The site on this Bacillota protein-arginine kinase posed a problem of mixed chemistry. Its helices presented methionine, isoleucine and phenylalanine side chains among arginines, a glutamate and several neutral polar groups, with a loop alongside. A binder had to cover the nonpolar surface while leaving the polar groups either solvated or paired. The starting point was a helical minibinder of 89 residues.

Target sequence: MSFRTIINRDGSQWMKGAGPEQDVVIGSRIRLARNIRGIPFPGAASHEDRAKVLEMVKGATALAKNLGQIEFVRLEEVSPLDRRLLVERHLISPQLAAQEKDRAVILRDDEAVSIMVNEEDHIRIQVLFPGMQLMDAWEMCSRLDDLYSEQLDFAFSPDLGYLTACPTNLGTGLRASVMLHLPGMTITDQIRRMLTAMGSFGLVVRGLYGEGTEVVGNIYQLSNQVTLGPSEEEIISHLENITRQIIAQEREAREALRQRGDIEDRLYRSYGILAHARSISSHEAMELLSDVRLGIDMGLFKGLAPTILQELLVLIRPAHLQKMVGRKMDAGERDRQRAALIRERIRTLHD

Starting binder sequence: MSEEEKERKERIEKYRKIVEEFLERIKELKKELSSKVSKQEIYAAEWKILKEFEKKNGINILPNNDEFWAVLFEMIMDEEKFDKYFGKR

The predicted pose of the binder on its target:
């Protein structure tokens, strides 16, 4: 499978998958930040230093092919539209997409592995799995880390662990996160207390698709902030324990909504808007899709695939819409195309 | 009240006491810390308190302890208890 085949696929391969606890957990992510000893961090590096990192990592990548089909891709060889597609699929950062010179991404053909080269750190190894699979993602990320460490001399200090550009990553260099769909807790007004409490336990919660603390579509990202002191497995275990409790609370909130009896009309109205709208913004679409997914998970919409939210979260994005249509579009044209796509994808066989 | 319900209630109350003491200790730590202490240092201190409570109470909180975390979340989701332990403004 080539990079050309990956970029021309319909949407995100990793987000389309089913996984454990998928009624609440959309996905799991493990990221490791690493730097090469003796070379300045990318922000302070010369062109020559960044080019040296690219060649060293490209060479090491050739030895990692036993973990599936992976391909090293220089970002300056990727069109601006296709770089934005990668951002929309969570495969590279917006910063990497915007600063393509002396940058690369290494992609596996299933999109579960994405390694950024010369982002904030020389190497950021990322594994993305659907549903609640943090420990499995860690095992894969750790194997990749081991492979690169055999070929590259990672910067490491006994006192600080792995050295990273940002102090918040010192120690393990680990960022573990889960992507959560929490409409029940949001509708029952339980989210604010949860967000505040998480800060006291070395975790951060933020909206995945909004600006700053804005939440769109009731989709939250819960991540560790603690990287120095505890082991990688302790960090991941802590996040898993908290996530299991959040799952339980969300399911309880959904049951309370079912017993109140007023939620059914709301969810069917949201379906009705999505099934008939001729124009819809990304923000409104995500809010209504959240309601429809809640209805699916509560057993109200039996003819719809459970993964409809994951599929459409990516496909309704500006770069994906423009790639699908094959031309640039202004906001009004995108809103019309988004509405048409949604109508097509939520159509079911009802007999 | 059945014997099983009585045993469960006693176990929950035991963990409630442990969790409450833990949360009081975290709150005291935050009062004592200077604004010059980094977020990483605060989180490392909180982690250390967690490990101390494992030893003190003869329990394992990691890799998992469903009852500890369930009781902790009960307090997070209760508005009055939340204000007591987290609600500084």
């Amino acid at each position: 499978m080539s990079f050309r085949t990956i970029i021309n696929r319909d949407g995100s391969q990793w987000m389309k998958g089913a996984g454990p606890e998928q009624d609440v957990v959309i996905g799991s992510r493990i990221r490791l930040a690493r730097n090469i000893r003796g070379i300045p961090f990318p922000g302070a590096a010369s062109h020559e230093d960044r080019a040296k990192v690219l060649e060293m990592v490209k060479g090491a990548t050739a030895l990692a092919k036993n973990l599936g089909q992976i391909e090293f891709v220089r970002l300056e060889e990727v069109s601006p539209l296709d770089r934005r597609l990668l951002v929309e699929r969570h495969l590279i950062s917006p910063q990497l997409a915007a600063q393509e010179k002396d940058r690369a991404v290494i992609l596996r053909d299933d999109e579960a592995v994405s390694i950024m080269v010369n982002e904030e750190d020389h190497i950021r190894i990322q594994v993305l799995f659907p549903g609640m699979q943090l420990m499995d993602a860690w095992e894969m990320c750790s194997r990749l880390d081991d492979l690169y460490s055999e070929q590259l001399d990672f910067a490491f200090s006994p006192d600080l662990g792995y050295l990273t550009a940002c102090p918040t990553n010192l120690g393990t260099g680990l960022r573990a996160s889960v992507m959560l769909h929490l409409p029940g807790m949001t509708i029952t007004d339980q989210i604010r207390r949860m967000l505040t409490a998480m800060g006291s336990f070395g975790l951060v919660v933020r909206g995945l698709y909004g600006e700053g603390t804005e939440v769109v579509g009731n989709i939250y990202q819960l991540s560790n902030q603690v990287t120095l002191g505890p082991s990688e497995e302790e960090i991941i275990s802590h996040l898993e324990n908290i996530t299991r409790q959040i799952i339980a609370q969300e399911r309880e909130a959904r049951e309370a909504l079912r017993q109140r009896g007023d939620i059914e009309d709301r969810l069917y109205r949201s379906y009705g808007i999505l099934a008939h709208a001729r124009s819809i913004s990304s923000h409104e679409a995500m809010e209504l899709l959240s309601d429809v997914r809640l209805g699916i998970d509560m057993g109200l919409f039996k003819g719809l695939a459970p993964t409809i939210l994951q599929e459409l979260l990516v496909l309704i994005r500006p770069a994906h819409l423009q790639k699908m249509v094959g031309r640039k579009m202004d906001a009004g044209e995108r809103d019309r195309q988004r509405a048409a796509l949604i109508r097509e994808r939520i159509r079911t066989l009802h007999d | 009240m059945s014997e099983e319900e009585k045993e469960r209630k006693e176990r929950i109350e035991k963990y409630r006491k442990i969790v409450e003491e833990f949360l009081e200790r975290i709150k005291e730590l935050k009062k004592e810390l200077s604004s010059k202490v980094s977020k990483q240092e605060i989180y490392a201190a909180e982690w250390k308190i967690l490990k101390e409570f494992e030893k003190k109470n003869g329990i394992n909180i990691l890799p998992n302890n469903d009852e500890f975390w369930a009781v902790l979340f009960e307090m997070i989701m209760d508005e009055e208890k939340f204000d007591k332990y987290f609600g500084k403004r």

None of these binders was made or assayed; all structures and effects on binding were computed.

## Mutant 1: Y43H and M77Q

Binder Tyr43, in helix 2, lay against target Gly202, Gln225 and Val226 and hydrogen-bonded to Gln225. Binder Met77, in helix 3, touched target Gln190 and Gln249 and made a backbone hydrogen bond with Arg193. With Y43H and M77Q, predicted binding was reduced, and the starting design remained the incumbent. The mutant could not be placed reliably on the target. A smaller ring and a more polar side chain may each have cost nonpolar contact, but their effects were not separated.

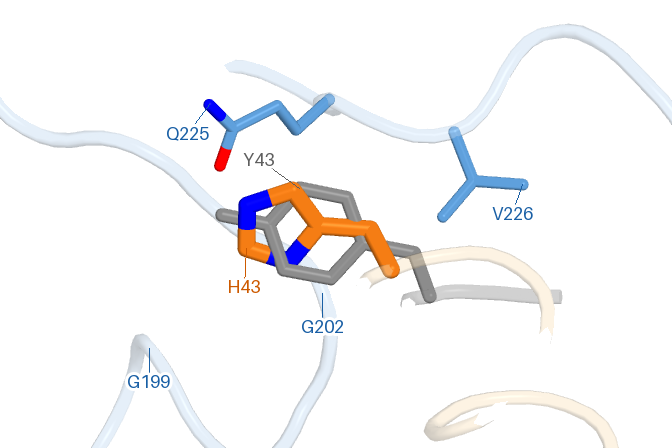
Y43H, with the old side chain in gray, the new one in orange, and target Gly199, Gly202, Gln225 and Val226 in blue. Only one of the repeated predictions is pictured each time, with dashes for its possible hydrogen bonds; the discussion ignores those that don't recur across predictions.

## Mutant 2: L23N and N64F

Binder Leu23, in helix 1, only grazed target Phe201, and binder Asn64, in the loop after helix 2, brushed target Asn241 and Arg244. The mutant carrying L23N and N64F scored far below the incumbent and was dropped. No dependable bound structure emerged, and such light original contacts did not explain the loss. One possibility was that replacing leucine with a polar amide disturbed the binder's own core.

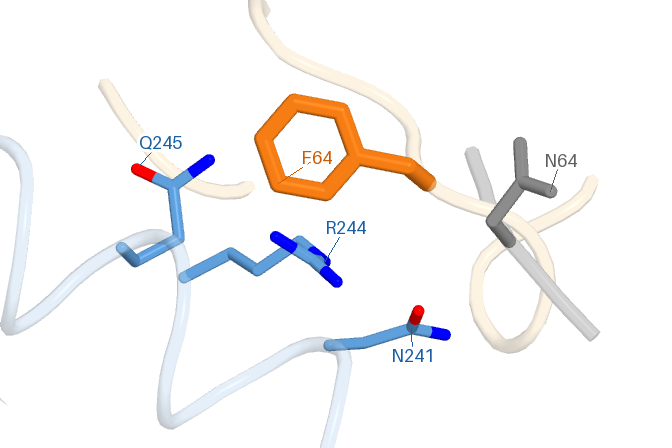
N64F beside target Asn241, Arg244 and Gln245.

## Mutant 3: I76V and F82Y

I76V shortened a helix 3 side chain that rested on target Ala197, while F82Y added a hydroxyl to a helix 4 ring lying against target Arg193 and Thr196. The result was a large predicted loss, and neither substitution was kept. The binding geometry was uncertain. Valine might have left a cavity, or the hydroxyl might have been buried without a partner.

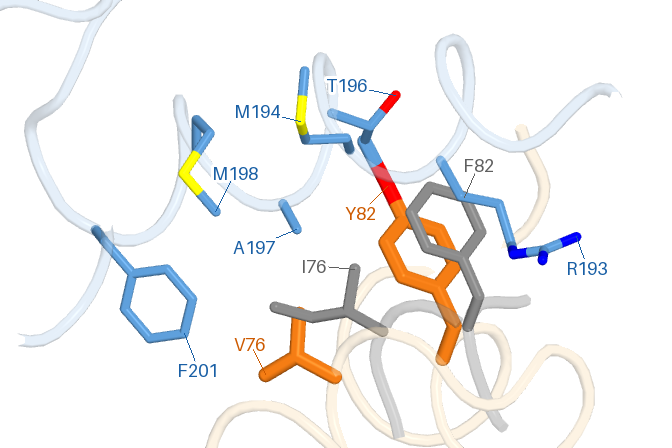
I76V and F82Y with target Arg193, Thr196, Ala197 and Phe201 among the surrounding residues.

## Mutant 4: A44Q and L62F

Binder Ala44, in helix 2, scarcely reached target Leu228, whereas Leu62, in the binder's loop, sat against target Glu234, Ser237 and His238. Predicted affinity increased with A44Q and L62F, and this mutant became the incumbent.

Gln44 hydrogen-bonded to the backbone of target Leu228, while Phe62 only skimmed His238 in this model. Elsewhere, binder Asp66 gained a salt bridge with target Arg244, and binder Phe86 lost contact with target Ser200 and Phe201. An amide long enough to reach the target loop was a plausible source of the gain, although neither substitution was tried alone.

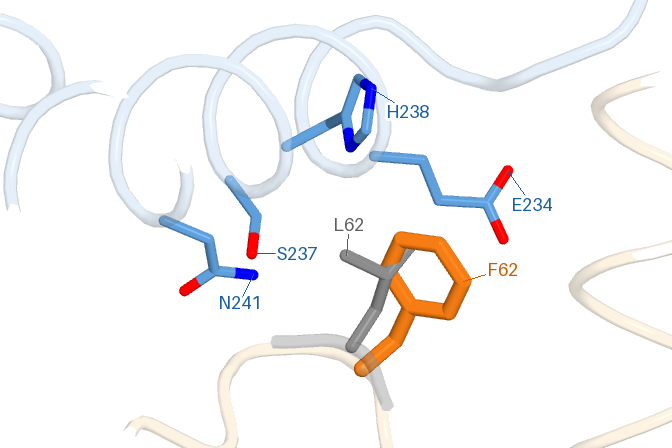
L62F near target Glu234, Ser237, His238 and Asn241.

## Mutant 5: N64K

N64K replaced a loop asparagine that made only glancing contact with target Ser237, Asn241 and Arg244. The modelled interface improved, and the lysine was carried forward.

Lys64 lay against target Arg244, bringing like charges close, and binder Pro63 lost its backbone hydrogen bond to target Ser237. Both changes would ordinarily look unfavorable. Perhaps lysine's methylene groups supplied enough packing to compensate, with the flexible charged tip staying in water. Phenylalanine here had been part of a large predicted loss, but L23N confounded that comparison.

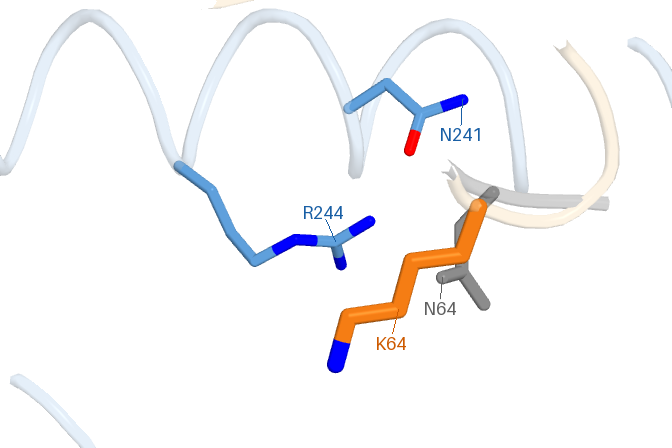
N64K next to target Asn241 and Arg244.

## Mutant 6: P63K and F86W

Pro63, in the binder's loop, made a backbone hydrogen bond to target Asn241, and Phe86, in helix 4, covered target Thr196 and Ala197. Together, P63K and F86W gave a predicted gain, and both passed into the incumbent.

Lys63 kept the backbone bond. Trp86 retained the packing and added a hydrogen bond to target Ser200. In helix 2, binder Gln40 gained contact with target Thr168 and a hydrogen bond to the Gln225 backbone, and binder Trp47 took over from Tyr43 against target Val226. An indole offers both a flat surface and an NH donor, which probably suited this patch of small residues, though P63K may also have contributed.

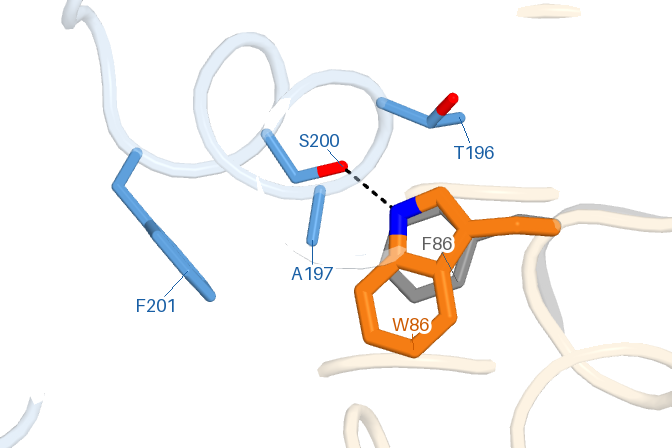
F86W with target Thr196, Ala197, Ser200 and Phe201.

## Mutant 7: E79P

Binder Glu79, in helix 4, formed a salt bridge with target Arg193. After E79P, predicted affinity decreased sharply, so the glutamate stayed. Proline hardly touched the arginine, and the losses spread: binder Gln40 lost its bond to the target Gln225 backbone, Trp47 its contact with target Glu234, and Phe73 its contact with target Met198. The missing charge pair was a likely cause, possibly compounded by proline's constraint on the backbone.

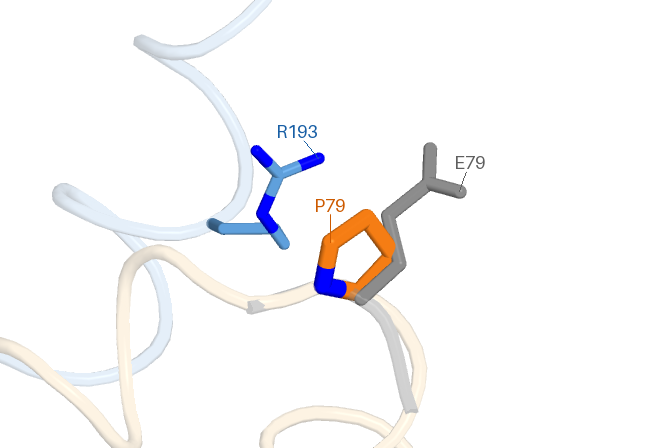
E79P opposite target Arg193.

## Mutant 8: E46N

E46N put a shorter, neutral side chain in place of a helix 2 glutamate that leaned on target Ser200. Predicted binding was greatly reduced, and the incumbent stood. The mutant had no trustworthy placement, and the original contact alone did not account for so large an effect. Asparagine's low helix propensity, or the loss of a charge interaction within the binder, may have mattered.

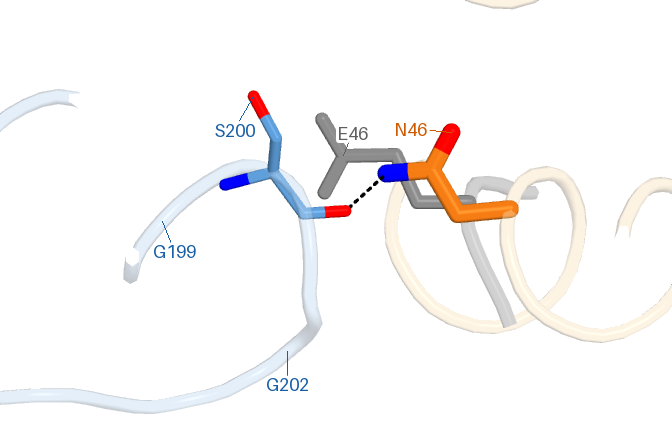
E46N near target Gly199, Ser200 and Gly202.

## Mutant 9: K27R and W86F

K27R changed a helix 1 residue with no persistent target contact. W86F reverted the tryptophan that covered target Thr196 and Ala197 and bonded to Ser200. This mutant scored below the incumbent and was set aside.

Arg27 likewise found no lasting partner on the target, and Phe86 kept the packing without the hydrogen bond. Contacts of binder Trp47 with target Glu234 and binder Ile76 with target Arg193 were also lost. The result supported a role for the indole NH, although an effect of K27R could not be excluded.

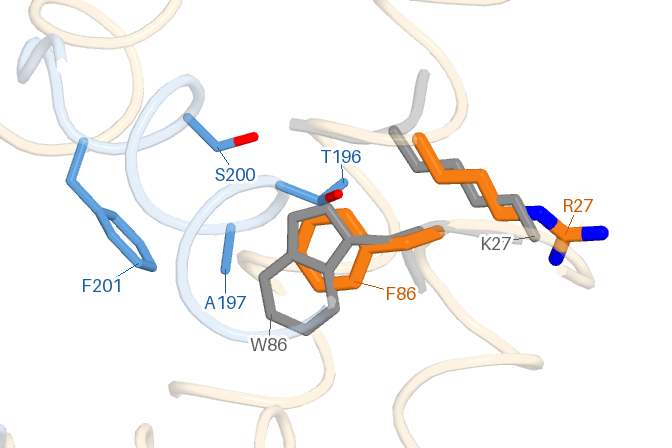
W86F and K27R, shown with target Thr196, Ala197, Ser200 and Phe201.

## Mutant 10: F73M and W86L

Binder Phe73, in helix 3, nestled among target Met198, Ile242, Gln245 and Ile246, while binder Trp86 spanned target Thr196, Ala197 and Ser200. When F73M and W86L removed both aromatic groups, the modelled interface deteriorated markedly, and the incumbent was retained.

Of those partners, Met73 kept only Gln245 and Leu86 only Ala197. Binder Phe62 gained contact with target Glu234, but hydrogen bonds involving backbone were lost at binder Gln40, Lys63 and Ile76. The replacements probably could not fill the space the rings had occupied; how the loss divided between them was unknown.

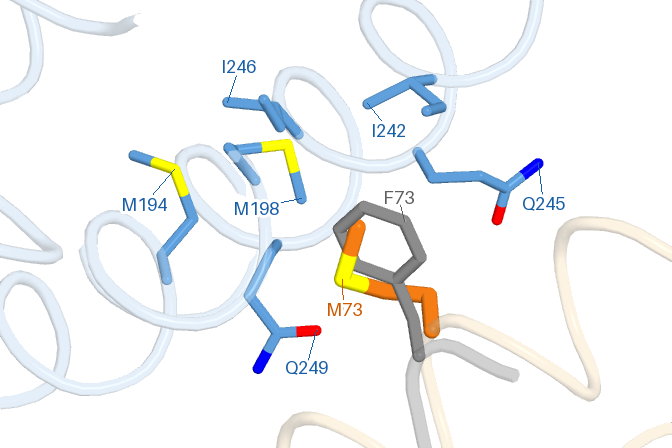
F73M among target Met194, Met198, Ile242, Gln245, Ile246 and Gln249.

## Mutant 11: I26L

Binder Ile26, in helix 1, was in marginal contact with target Ser200. I26L left predicted binding essentially unchanged and was not adopted. Leucine touched the serine just as lightly, suggesting that this peripheral position accepted either isomer.

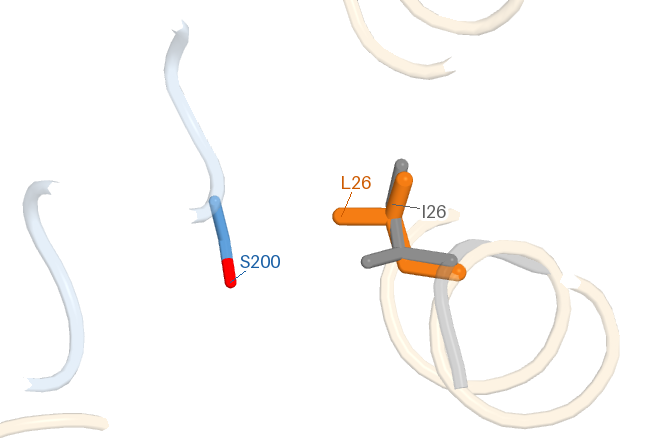
I26L beside target Ser200.

## Mutant 12: F22Y and F82M

Binder Phe22, in helix 1, met target Phe201, and binder Phe82 lay along target Arg193 and Thr196. A large predicted loss followed F22Y and F82M, and both were discarded. The complex was too uncertain for new contacts to be read. Both mutants that altered Phe82 had fared badly, consistent with a preference for a plain phenyl ring, but each carried a second substitution.

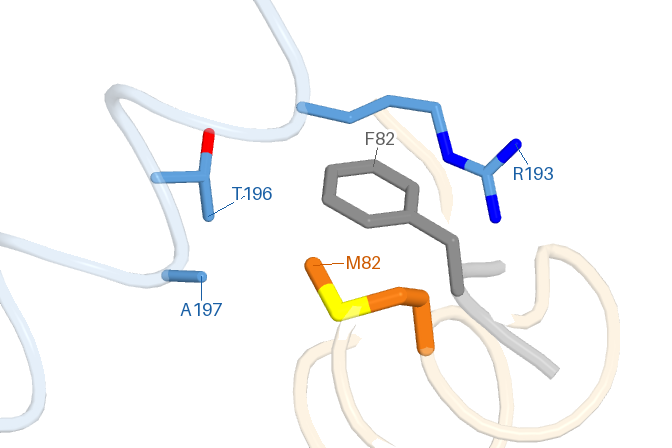
F82M with target Arg193, Thr196 and Ala197.

## Mutant 13: D66N and I76V

In helix 3, binder Asp66 lay against target Arg244, formed a salt bridge with it and made a backbone hydrogen bond to Gln245. Binder Ile76 contacted target Arg193, Ala197 and Phe201, with a backbone bond to Arg193. Predicted affinity decreased steeply with D66N and I76V, leaving the incumbent in place.

No reliable binding mode was found. Neutralizing Asp66 would have removed the salt bridge, but I76V had now appeared in two large losses, so the missing methyl group was also suspect.

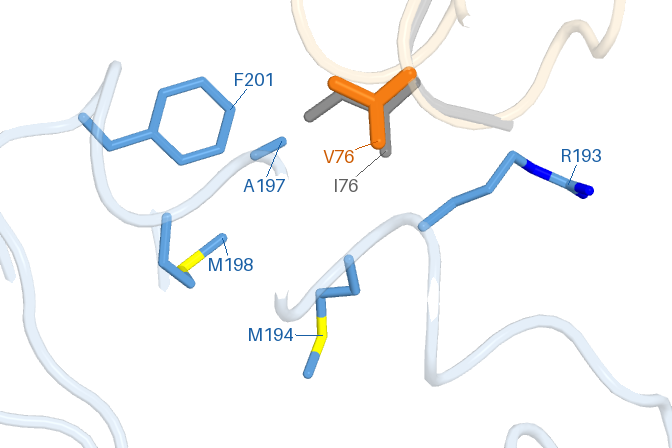
I76V amid target Arg193, Met194, Ala197, Met198 and Phe201.

## Mutant 14: Q40D and N60P

Binder Gln40 touched target Thr168 and bonded to the Gln225 backbone, while Asn60, in the binder's loop, had no consistent target partner. With Q40D and N60P, the mutant scored about level with the incumbent, which was kept.

Asp40 hydrogen-bonded to target Gln225, and Pro60 remained unengaged. Binder Trp86 gained packing against target Ser200, while binder Glu54 came near the like-charged target Glu234. Small gains and losses may have cancelled.

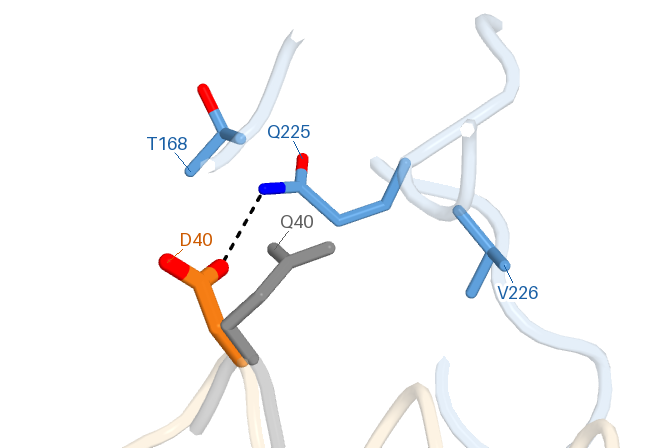
Q40D near target Thr168, Gln225 and Val226.

## Mutant 15: F22W

F22W enlarged the helix 1 ring that rested against target Phe201. Predicted binding was reduced, and phenylalanine was retained. Trp22 still reached Phe201, but binder Trp69 no longer did, and binder Gln40 lost its contacts with target Thr168 and Gln225. The bulkier ring probably crowded its neighbors and shifted the binder.

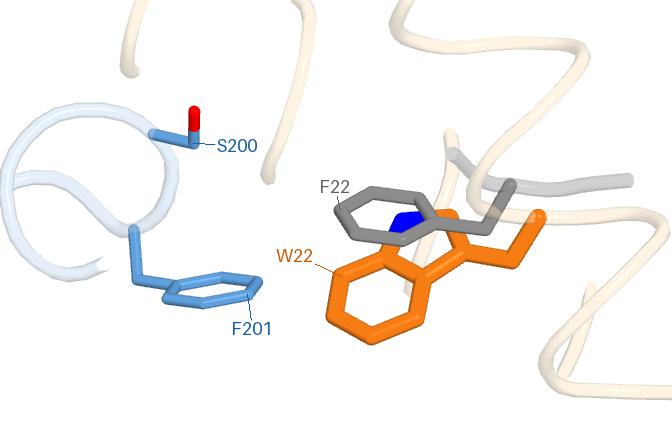
F22W next to target Ser200 and Phe201.

## The best design and what the target favored

The best design was mutant 6, which carried A44Q, L62F, P63K, N64K and F86W. It scored far above the starting design, and its interface was predicted with confidence.

Final binder sequence: MSEEEKERKERIEKYRKIVEEFLERIKELKKELSSKVSKQEIYQAEWKILKEFEKKNGINIFKKNDEFWAVLFEMIMDEEKFDKYWGKR

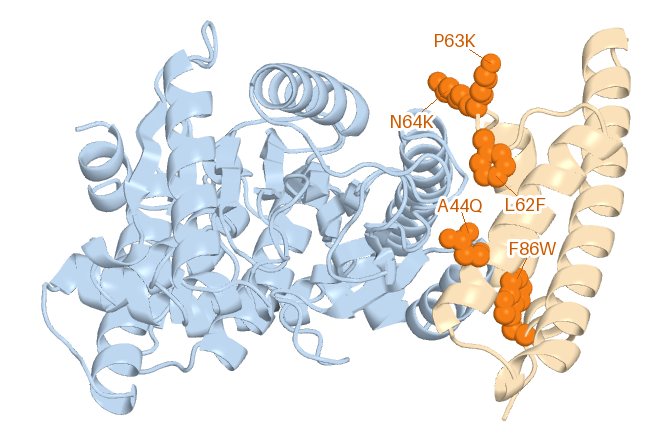
The whole final complex, with the target in pale blue, the binder in pale orange and the side chains that differ from the start as orange spheres.

The predictions favored a nonpolar center rich in aromatic rings. Binder Phe22, Trp69, Leu72 and Ile76 surrounded target Phe201, Phe73 covered target Met198, Ile242 and Ile246, and Met77 reached target Met185 and Met194. Binder Tyr43 and Trp47 lay along the target loop around Gln225 and Val226, and Phe82 against target Arg193 and Thr196. At binder position 86, the best designs had tryptophan, which could both pack and donate a hydrogen bond to target Ser200. The case for Trp47, Trp69 and Leu72 rested on modelled contacts alone.

Around that center, the predictions favored acidic binder residues at 79 and 66, facing target Arg193 and Arg244, and lysine over asparagine at 64 despite the nearby positive charge. The preferred model also paired binder Lys51 with target Glu234, Gln44 with the target Leu228 backbone, and the backbone of binder residues 61 to 63 with target Ser237 and Asn241. Binder positions 26, 40 and 60 tolerated the changes tried.

The clearest substitutions to avoid, each a predicted loss on its own, were E79P, E46N and F22W. With less certainty, because they came in pairs, the predictions also disfavored shortening Ile76, replacing the rings of Tyr43, Phe73, Phe82 or Trp86, neutralizing Asp66, and putting polar amides in place of Leu23 or Met77.